Side-chain changes in a minibinder for an ABM domain-containing protein

The target, an ABM domain-containing protein from Alphaproteobacteria: MSYYCRTVKFTFISEFAKKSFISQLNSSVNDVDFERGLIQRIFFDTSENQIVQIFVWPDKFSADKRMKEIGDDLLQNLREANVKIERFEGLISEFSINPSYKSSRLS

The starting design, a 65-residue minibinder: PPDITFEEALDLYTRLVQAYKADDDEAIGEVRGEIDAVIGYDPEDPDFFGDFRDFVFDLYDEQQQ

The two are predicted to dock like this:
């Protein structure tokens, strides 16, 4: 079974718009993803007005099922906040984690 | 290329997603028929939802230019 990666880059018109959008995602969408089978999520800033989210799902079906739940709300939020997105998706060829390391929560 | 605006595509996508959430086969079929009438999708496309989603996001990206 091949895991499925969904990567989204968000570009905001301001740092304020970025913070507001992230707060909404964390409070209403991102918390539910693990309940829906999300394996891993990586969040990082690429610039003052830009972030990247990387999602690892068990399969494409799981990723698409989640998008069937939230895709309309996401698109409406993107439009209202004038957020530019770039999307990259595909089957994962290799997924490896060094077992000597323990994941940590960053704030 | 289909003569459809982002706002029209978003309306169709929203209605499709809501029909799936409700598990309403009749509504799903009705919305798929409307989408096919505008875009001409292959009814045997095994990834219809994903392909239409990508189309709508692509229209969003074009609108931002």
């Amino acid at each position: 079974m091949s895991y499925y990666c969904r990567t989204v880059k968000f570009t905001f018109i301001s740092e304020f718009a970025k913070k507001s959008f992230i707060s909404q995602l964390n409070s209403s969408v991102n918390d539910v993803d693990f309940e829906r089978g999300l394996i891993q999520r990586i969040f990082f800033d690429t610039s003052e007005n830009q972030i990247v989210q990387i999602f690892v799902w068990p399969d494409k079906f799981s990723a698409d099922k989640r998008m069937k739940e939230i895709g309309d709300d996401l698109l409406q939020n993107l439009r209202e906040a004038n957020v530019k997105i770039e999307r990259f998706e595909g089957l994962i060829s290799e997924f490896s984690i060094n077992p000597s390391y323990k994941s940590s929560r960053l704030s | 290329p289909p003569d459809i605006t982002f706002e029209e595509a978003l309306d169709l996508y929203t209605r499709l997603v809501q029909a799936y959430k409700a598990d309403d086969d009749e509504a799903i079929g009705e919305v798929r028929g409307e989408i096919d009438a505008v875009i001409g999708y292959d009814p045997e496309d095994p990834d219809f939802f994903g392909d239409f989603r990508d189309f709508v996001f692509d229209l969003y990206d074009e609108q931002q230019q």

The site spans a helical stretch of the target, from Lys60 to Arg79, and neighbouring loop and strand residues. The target's Met67, Leu74, Leu75, Leu78 and Ile85 offer a nonpolar surface, with charged residues such as Lys68, Glu69, Asp72, Arg79 and Arg87 around it. The binder meets this site mainly through its first and third helices.

All structures and outcomes here reflect a prediction model's view of the interface, and none comes from a laboratory measurement. Each candidate is made from, and compared with, the best design so far, called the template.

1. Q: What does Y13F, in the binder's first helix, do to the interaction? A: The modelled interaction gets stronger. The binder's Tyr13 lies against the target's Gly71, Asp72 and Leu75, and Phe13 keeps the same neighbours. Elsewhere, the binder's Tyr60 gains contact with the target's Ile85. The tyrosine hydroxyl has no hydrogen bond to the target, so removing it plausibly spares the cost of burying a polar group while preserving the ring's fit. Phe13 joins the template.

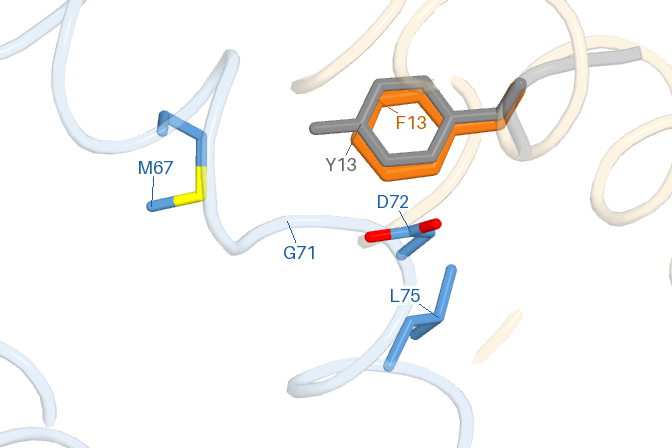
Y13F is shown with the old side chain in gray, the new one in orange, and the target's Met67, Gly71, Asp72 and Leu75 in blue. Each close-up shows one of several predicted models, with close polar atoms joined by dashes; only those that persist from model to model count as bonds in the text.

2. Q: One turn along the same helix, how does V17N fare? A: This candidate is expected to be a stronger binder. The binder's Val17 simply rests against the target's Asp72. Asn17 packs against both Lys68 and Asp72, and it hydrogen-bonds to Asp72 and to the target's backbone at Met67 and Lys68. A small amide probably suits this spot because it can pair with polar groups that valine can only cover. The change is carried forward.

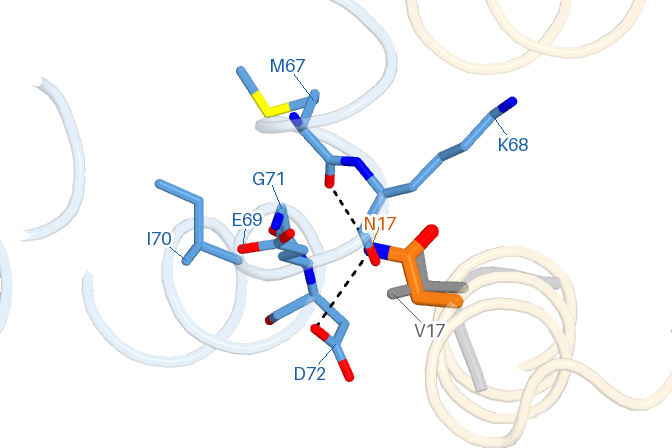
V17N is shown beside the target's stretch from Met67 to Asp72.

3. Q: What follows from F57Q in the binder's third helix? A: The modelled interaction gets much weaker, and the candidate cannot be placed on the target with confidence. In the template, Phe57 sits against the target's Leu74, Leu75, Ile85 and Arg87. Glutamine is smaller and polar, so it would likely leave this largely hydrophobic patch poorly filled and its own amide short of partners. Phe57 stays.

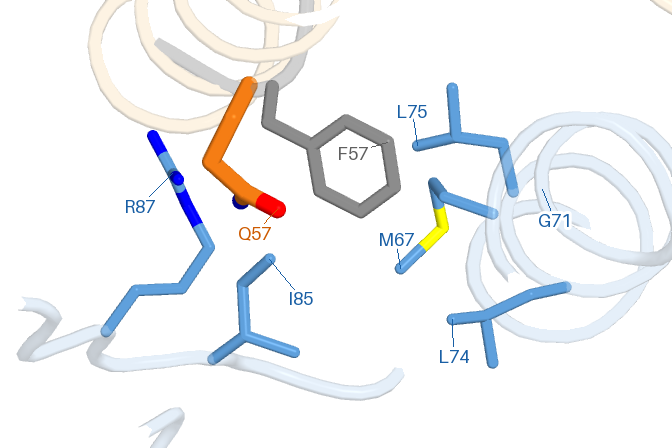
F57Q is laid onto the template's pose, near the target's Met67, Leu74, Leu75, Ile85 and Arg87.

4. Q: Back at binder position 17, what is the effect of N17Y? A: A far weaker binder is expected, with no reliable pose. The template's Asn17 sits close enough to hydrogen-bond with the target's backbone and with Asp72. Tyrosine also has a polar group, but at the far end of a bulky ring. Since valine is accommodated here and asparagine does better, the likely problem is a lack of room, compounded by the loss of the amide. The template keeps Asn17.

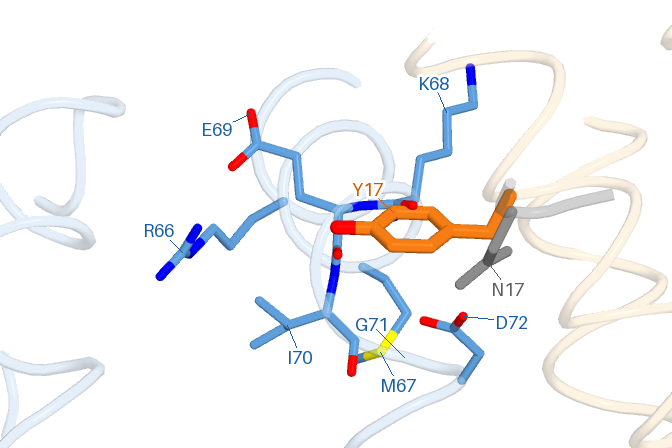
N17Y is overlaid on the template's pose beside target residues Arg66 to Asp72.

5. Q: How does the design respond to L10A in the first helix? A: The modelled interaction strengthens. The binder's Leu10 packs against the target's Leu75, whereas Ala10 only grazes Leu75 and Arg79. Other contacts shift: the binder's Phe6 meets the target's Arg79, Phe57 reaches Leu78, and Tyr60 reaches Val83. Meanwhile, the binder's Phe13 loses Leu75, and Asn17 loses its hydrogen bond to the backbone of Lys68. The smaller side chain may let the helices settle so that neighbouring aromatic rings fit better, though the contacts show a trade and do not prove the cause. Ala10 enters the template.

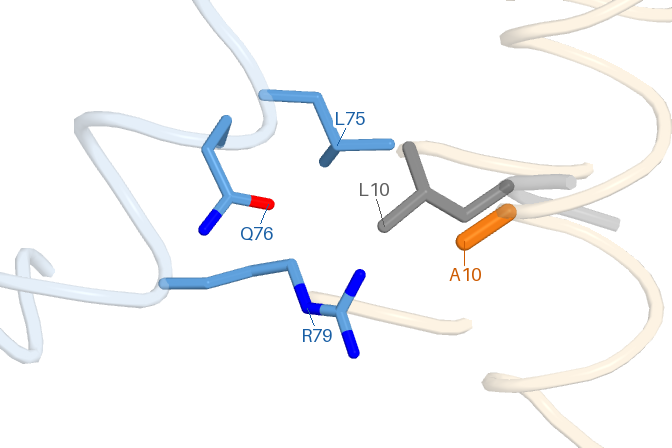
L10A is shown with the target's Leu75, Gln76 and Arg79.

6. Q: What does T14S, also in the first helix, bring? A: The predicted interaction is about the same. The binder's Thr14 leans on the target's Asp72, and Ser14, lacking a methyl group, hardly reaches it. The binder's Asn17 picks up a hydrogen bond to the backbone of the target's Gly71. Either these small shifts offset each other or neither matters much. Thr14 is retained.

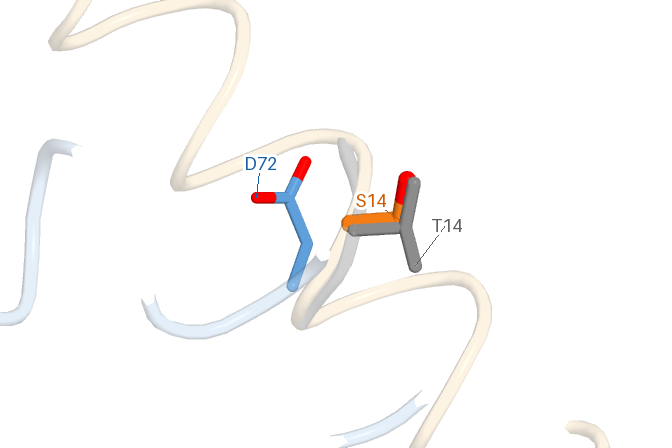
T14S is shown next to the target's Asp72.

7. Q: What happens when K21R in the first helix is combined with R53E in the third? A: Together they give a design that is expected to bind more strongly. The binder's Arg21 preserves Lys21's packing against the target's Glu69 and its salt bridge with Asp72, and adds a hydrogen bond to the Glu69 backbone. The binder's Arg53 pairs with the target's Glu89 but lies near the like charges of Arg6 and Arg87. Glu53 pairs with Arg87 instead and still packs against Met67, although it sits near the target's negative Asp64. Elsewhere, the binder's Asn17 bonds to the Gly71 backbone and Phe57 gains Met67, while Asp58 gives up its salt bridge with Arg87. Both the added hydrogen bonding and the relief of positive-charge repulsion could help, but neither change is tested alone, so the credit stays with the pair. Both are carried forward.

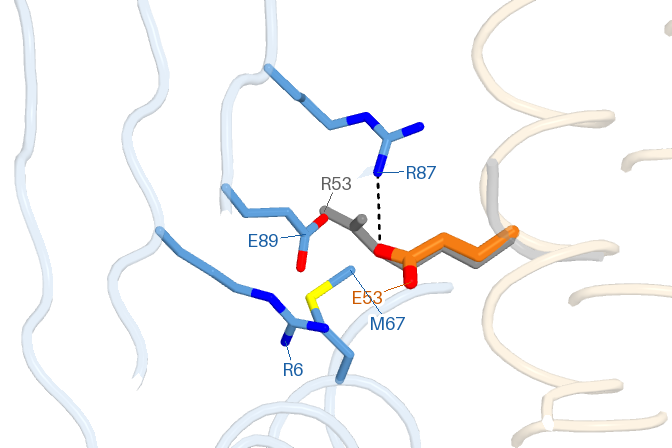
R53E is shown with the target's Arg6, Met67, Arg87 and Glu89.

8. Q: How does a candidate with T5S, in the binder's opening loop, and D61M, in its third helix, compare? A: It is expected to be a much weaker binder, and it finds no dependable placement on the target. In the template, Thr5 makes no lasting contact with the target, and Asp61 only brushes the target's Lys84 and Ile85. Such sparse contacts do not explain the drop, and this candidate alone cannot separate the two changes. Neither is kept.

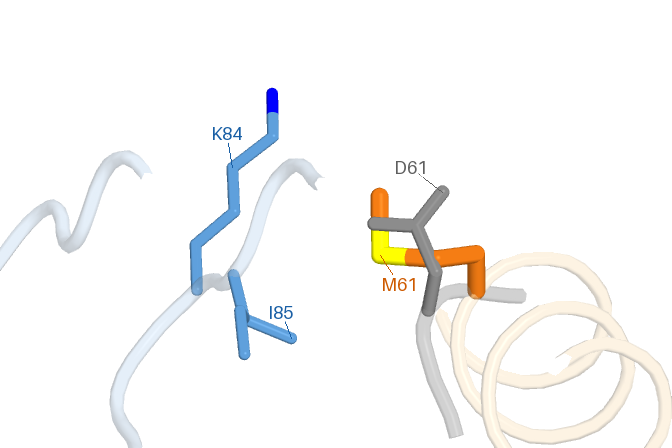
D61M is laid onto the template's pose beside the target's Lys84 and Ile85.

9. Q: Near the end of the third helix, what does Q64L do? A: The modelled interaction is essentially unchanged. The binder's Gln64 hydrogen-bonds to the target's Asn82, while Leu64 packs against Asn82 and Lys84. At this edge of the site, a polar contact and a nonpolar one appear to be worth about the same. The template retains Gln64.

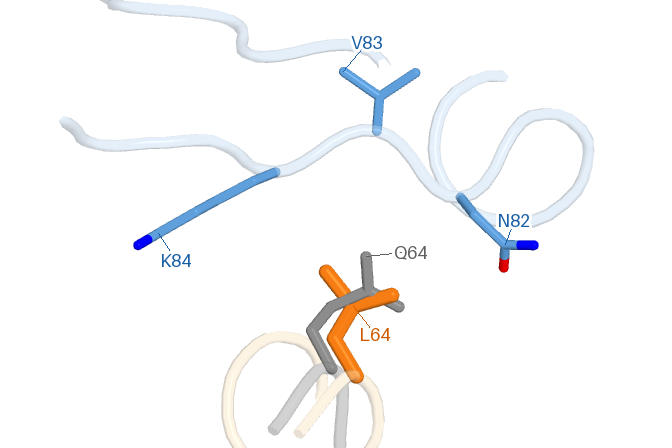
Q64L is shown with the target's Asn82, Val83 and Lys84.

10. Q: What is the result of D61M by itself? A: The modelled interaction again becomes far weaker, without a trustworthy pose. D61M is therefore enough to produce a drop like that of candidate 8, though T5S alone remains untested. The slight contact between the binder's Asp61 and the target's Lys84 and Ile85 offers little explanation. Its negative charge may suit the nearby lysine, or methionine may be too long for the space, but both ideas are conjecture. Asp61 stays.

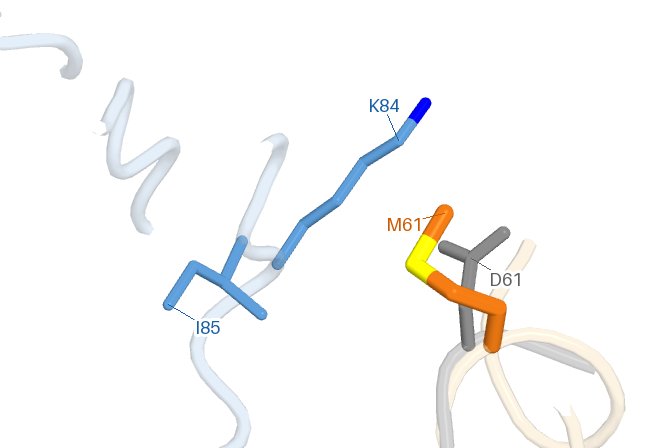
D61M, as a single change, is overlaid on the template's pose near the target's Lys84 and Ile85.

11. Q: What comes of I39T in the binder's second helix? A: This candidate is expected to bind about as well as the template. Neither Ile39 nor Thr39 has a steady contact with the target. The binder's Glu53 gains packing against the target's Arg87, and its Asp47 is no longer close to the target's Asp64, but these indirect shifts bring no clear benefit. The change is not adopted.

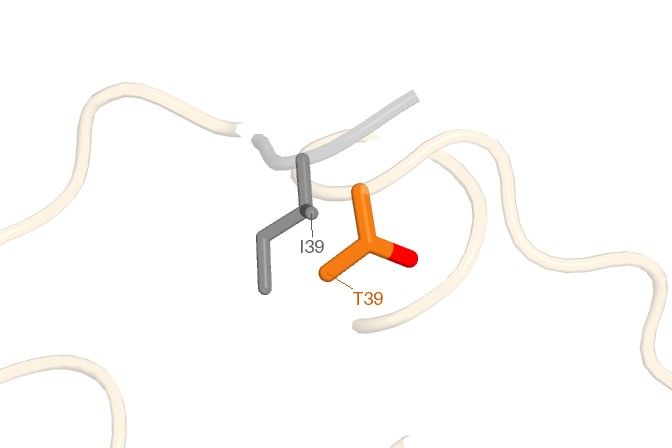
I39T is shown with no target residue near enough to be drawn.

12. Q: How does T14S fare now that the template contains Arg21 and Glu53? A: Once more, the modelled interaction holds level. This time the binder's Ser14 hydrogen-bonds to the target's Asp72, in place of Thr14's packing. That aspartate already has a partner in the binder's Arg21, which may be why a new hydrogen bond adds so little. Thr14 remains.

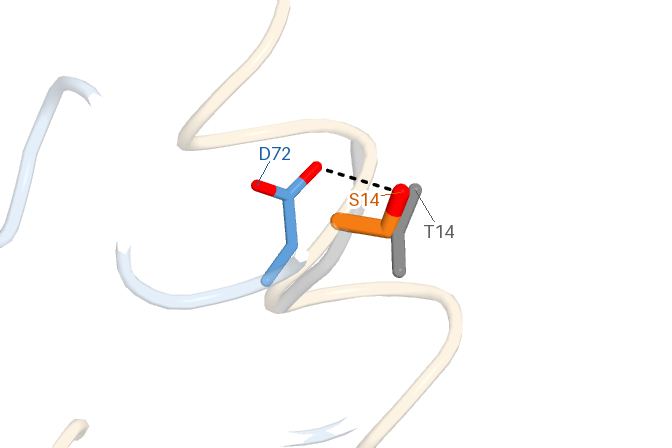
T14S is shown on the updated template, beside the target's Asp72.

13. Q: What is the effect of the charge reversal E8R in the first helix? A: No real difference in binding is predicted. Neither Glu8 nor Arg8 of the binder engages the target consistently, so the charge here probably has little bearing on the interface. The template keeps Glu8.

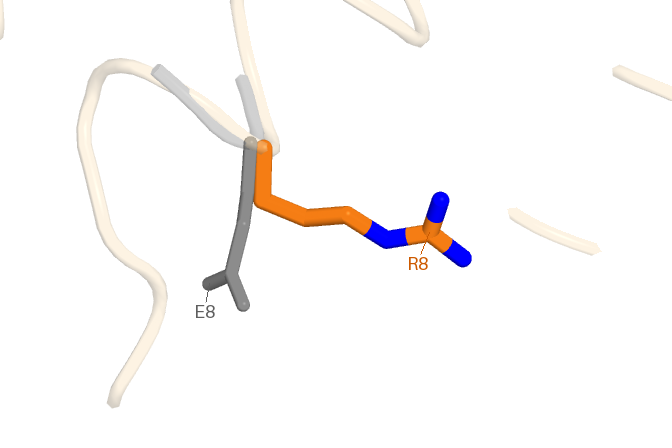
E8R is shown without target residues, as none lies close enough.

14. Q: What do F49M and E53D, both in the third helix, do together? A: The modelled interaction gets weaker. The binder's Phe49 packs against the target's Met67 and Lys68, whereas Met49 contacts Phe61, Asp64 and Lys68. The shorter Asp53 loses Glu53's contact with Met67 and its salt bridge with Arg87, pairing with Lys68 instead and staying near the like charge of Asp64. The binder's Asn17 switches its backbone hydrogen bonding from the target's Gly71 to Met67 and Lys68, and its Asp47 is no longer near Asp64. Both changed positions let go of Met67, a plausible reason for the decline, but their separate effects are unknown. Both changes are discarded.

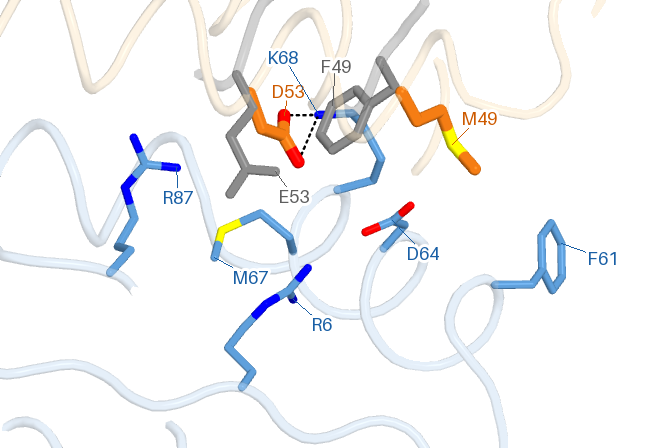
F49M and E53D are shown with the target's Arg6, Phe61, Asp64, Met67, Lys68 and Arg87.

15. Q: How does F49E compare with the template? A: It is expected to be a far weaker binder, and its position on the target is uncertain. Glutamate might in principle pair with the target's Lys68, but it removes the ring that covers Met67 and Lys68 and brings another negative charge toward the target's Asp64. Together with candidate 14, this suggests that the position is best served by broad nonpolar packing. Phe49 is retained.

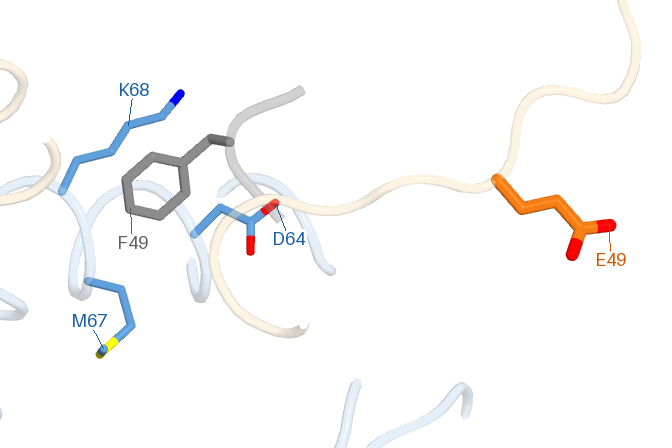
F49E is laid onto the template's pose near the target's Asp64, Met67 and Lys68.

16. Q: What does R21H do in the first helix? A: The modelled interaction becomes much weaker. The binder's His21 still packs against the target's Glu69 and hydrogen-bonds to its backbone, and it also bonds to the backbone of Lys68. However, the salt bridge with Asp72 disappears. The binder's Asn17 also loses its bond to the Gly71 backbone, and Phe57 loses Met67. Lysine and arginine both reach Asp72 with a positive charge, so histidine's short reach and mostly neutral ring are the likely shortcomings. Arg21 stays.

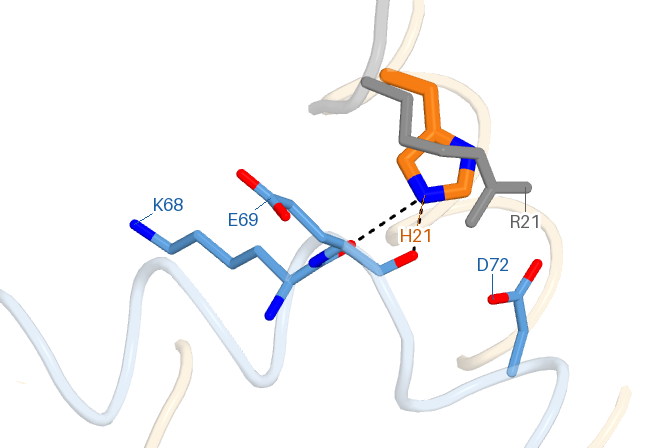
R21H is shown with the target's Lys68, Glu69 and Asp72.

The best design overall is candidate 7, which carries L10A, Y13F, V17N, K21R and R53E. Its interface is predicted with confidence, and it is expected to be a far stronger binder than the starting design.

Its sequence: PPDITFEEAADLFTRLNQAYRADDDEAIGEVRGEIDAVIGYDPEDPDFFGDFEDFVFDLYDEQQQ

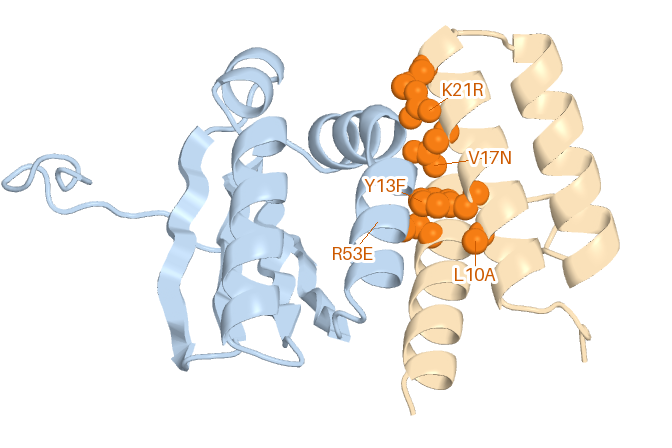
The final complex is shown with the target in pale blue, the binder in pale orange, and the side chains that differ from the start as orange spheres.

For this target, the predictions favor aromatic side chains over the nonpolar parts of the site. The binder's Phe57 covers the target's Met67, Leu75, Leu78 and Ile85, Phe49 covers Met67 and Lys68, and Phe13, preferred to tyrosine, lies over Gly71 and Asp72. A small alanine does better than leucine at binder position 10. The binder's Tyr60 also packs broadly and bonds to the target's backbone at Leu78 and Val83, while its Glu7 and Asp54 pair with the target's Arg79 and Arg87, though none of these is varied.

Around the target's Asp72, the predictions favor a compact amide at binder position 17 and a long, positively charged side chain at 21. Glutamate at binder position 53 suits the target's Arg87, with the caveat that its benefit is seen only alongside Arg21. Binder positions 8, 14, 39 and 64 tolerate the replacements tried, without gain. The predictions argue against giving up the rings at 49 and 57 for polar or charged groups, putting a bulky ring at 17, losing the salt bridge at 21, or replacing Asp61 with methionine.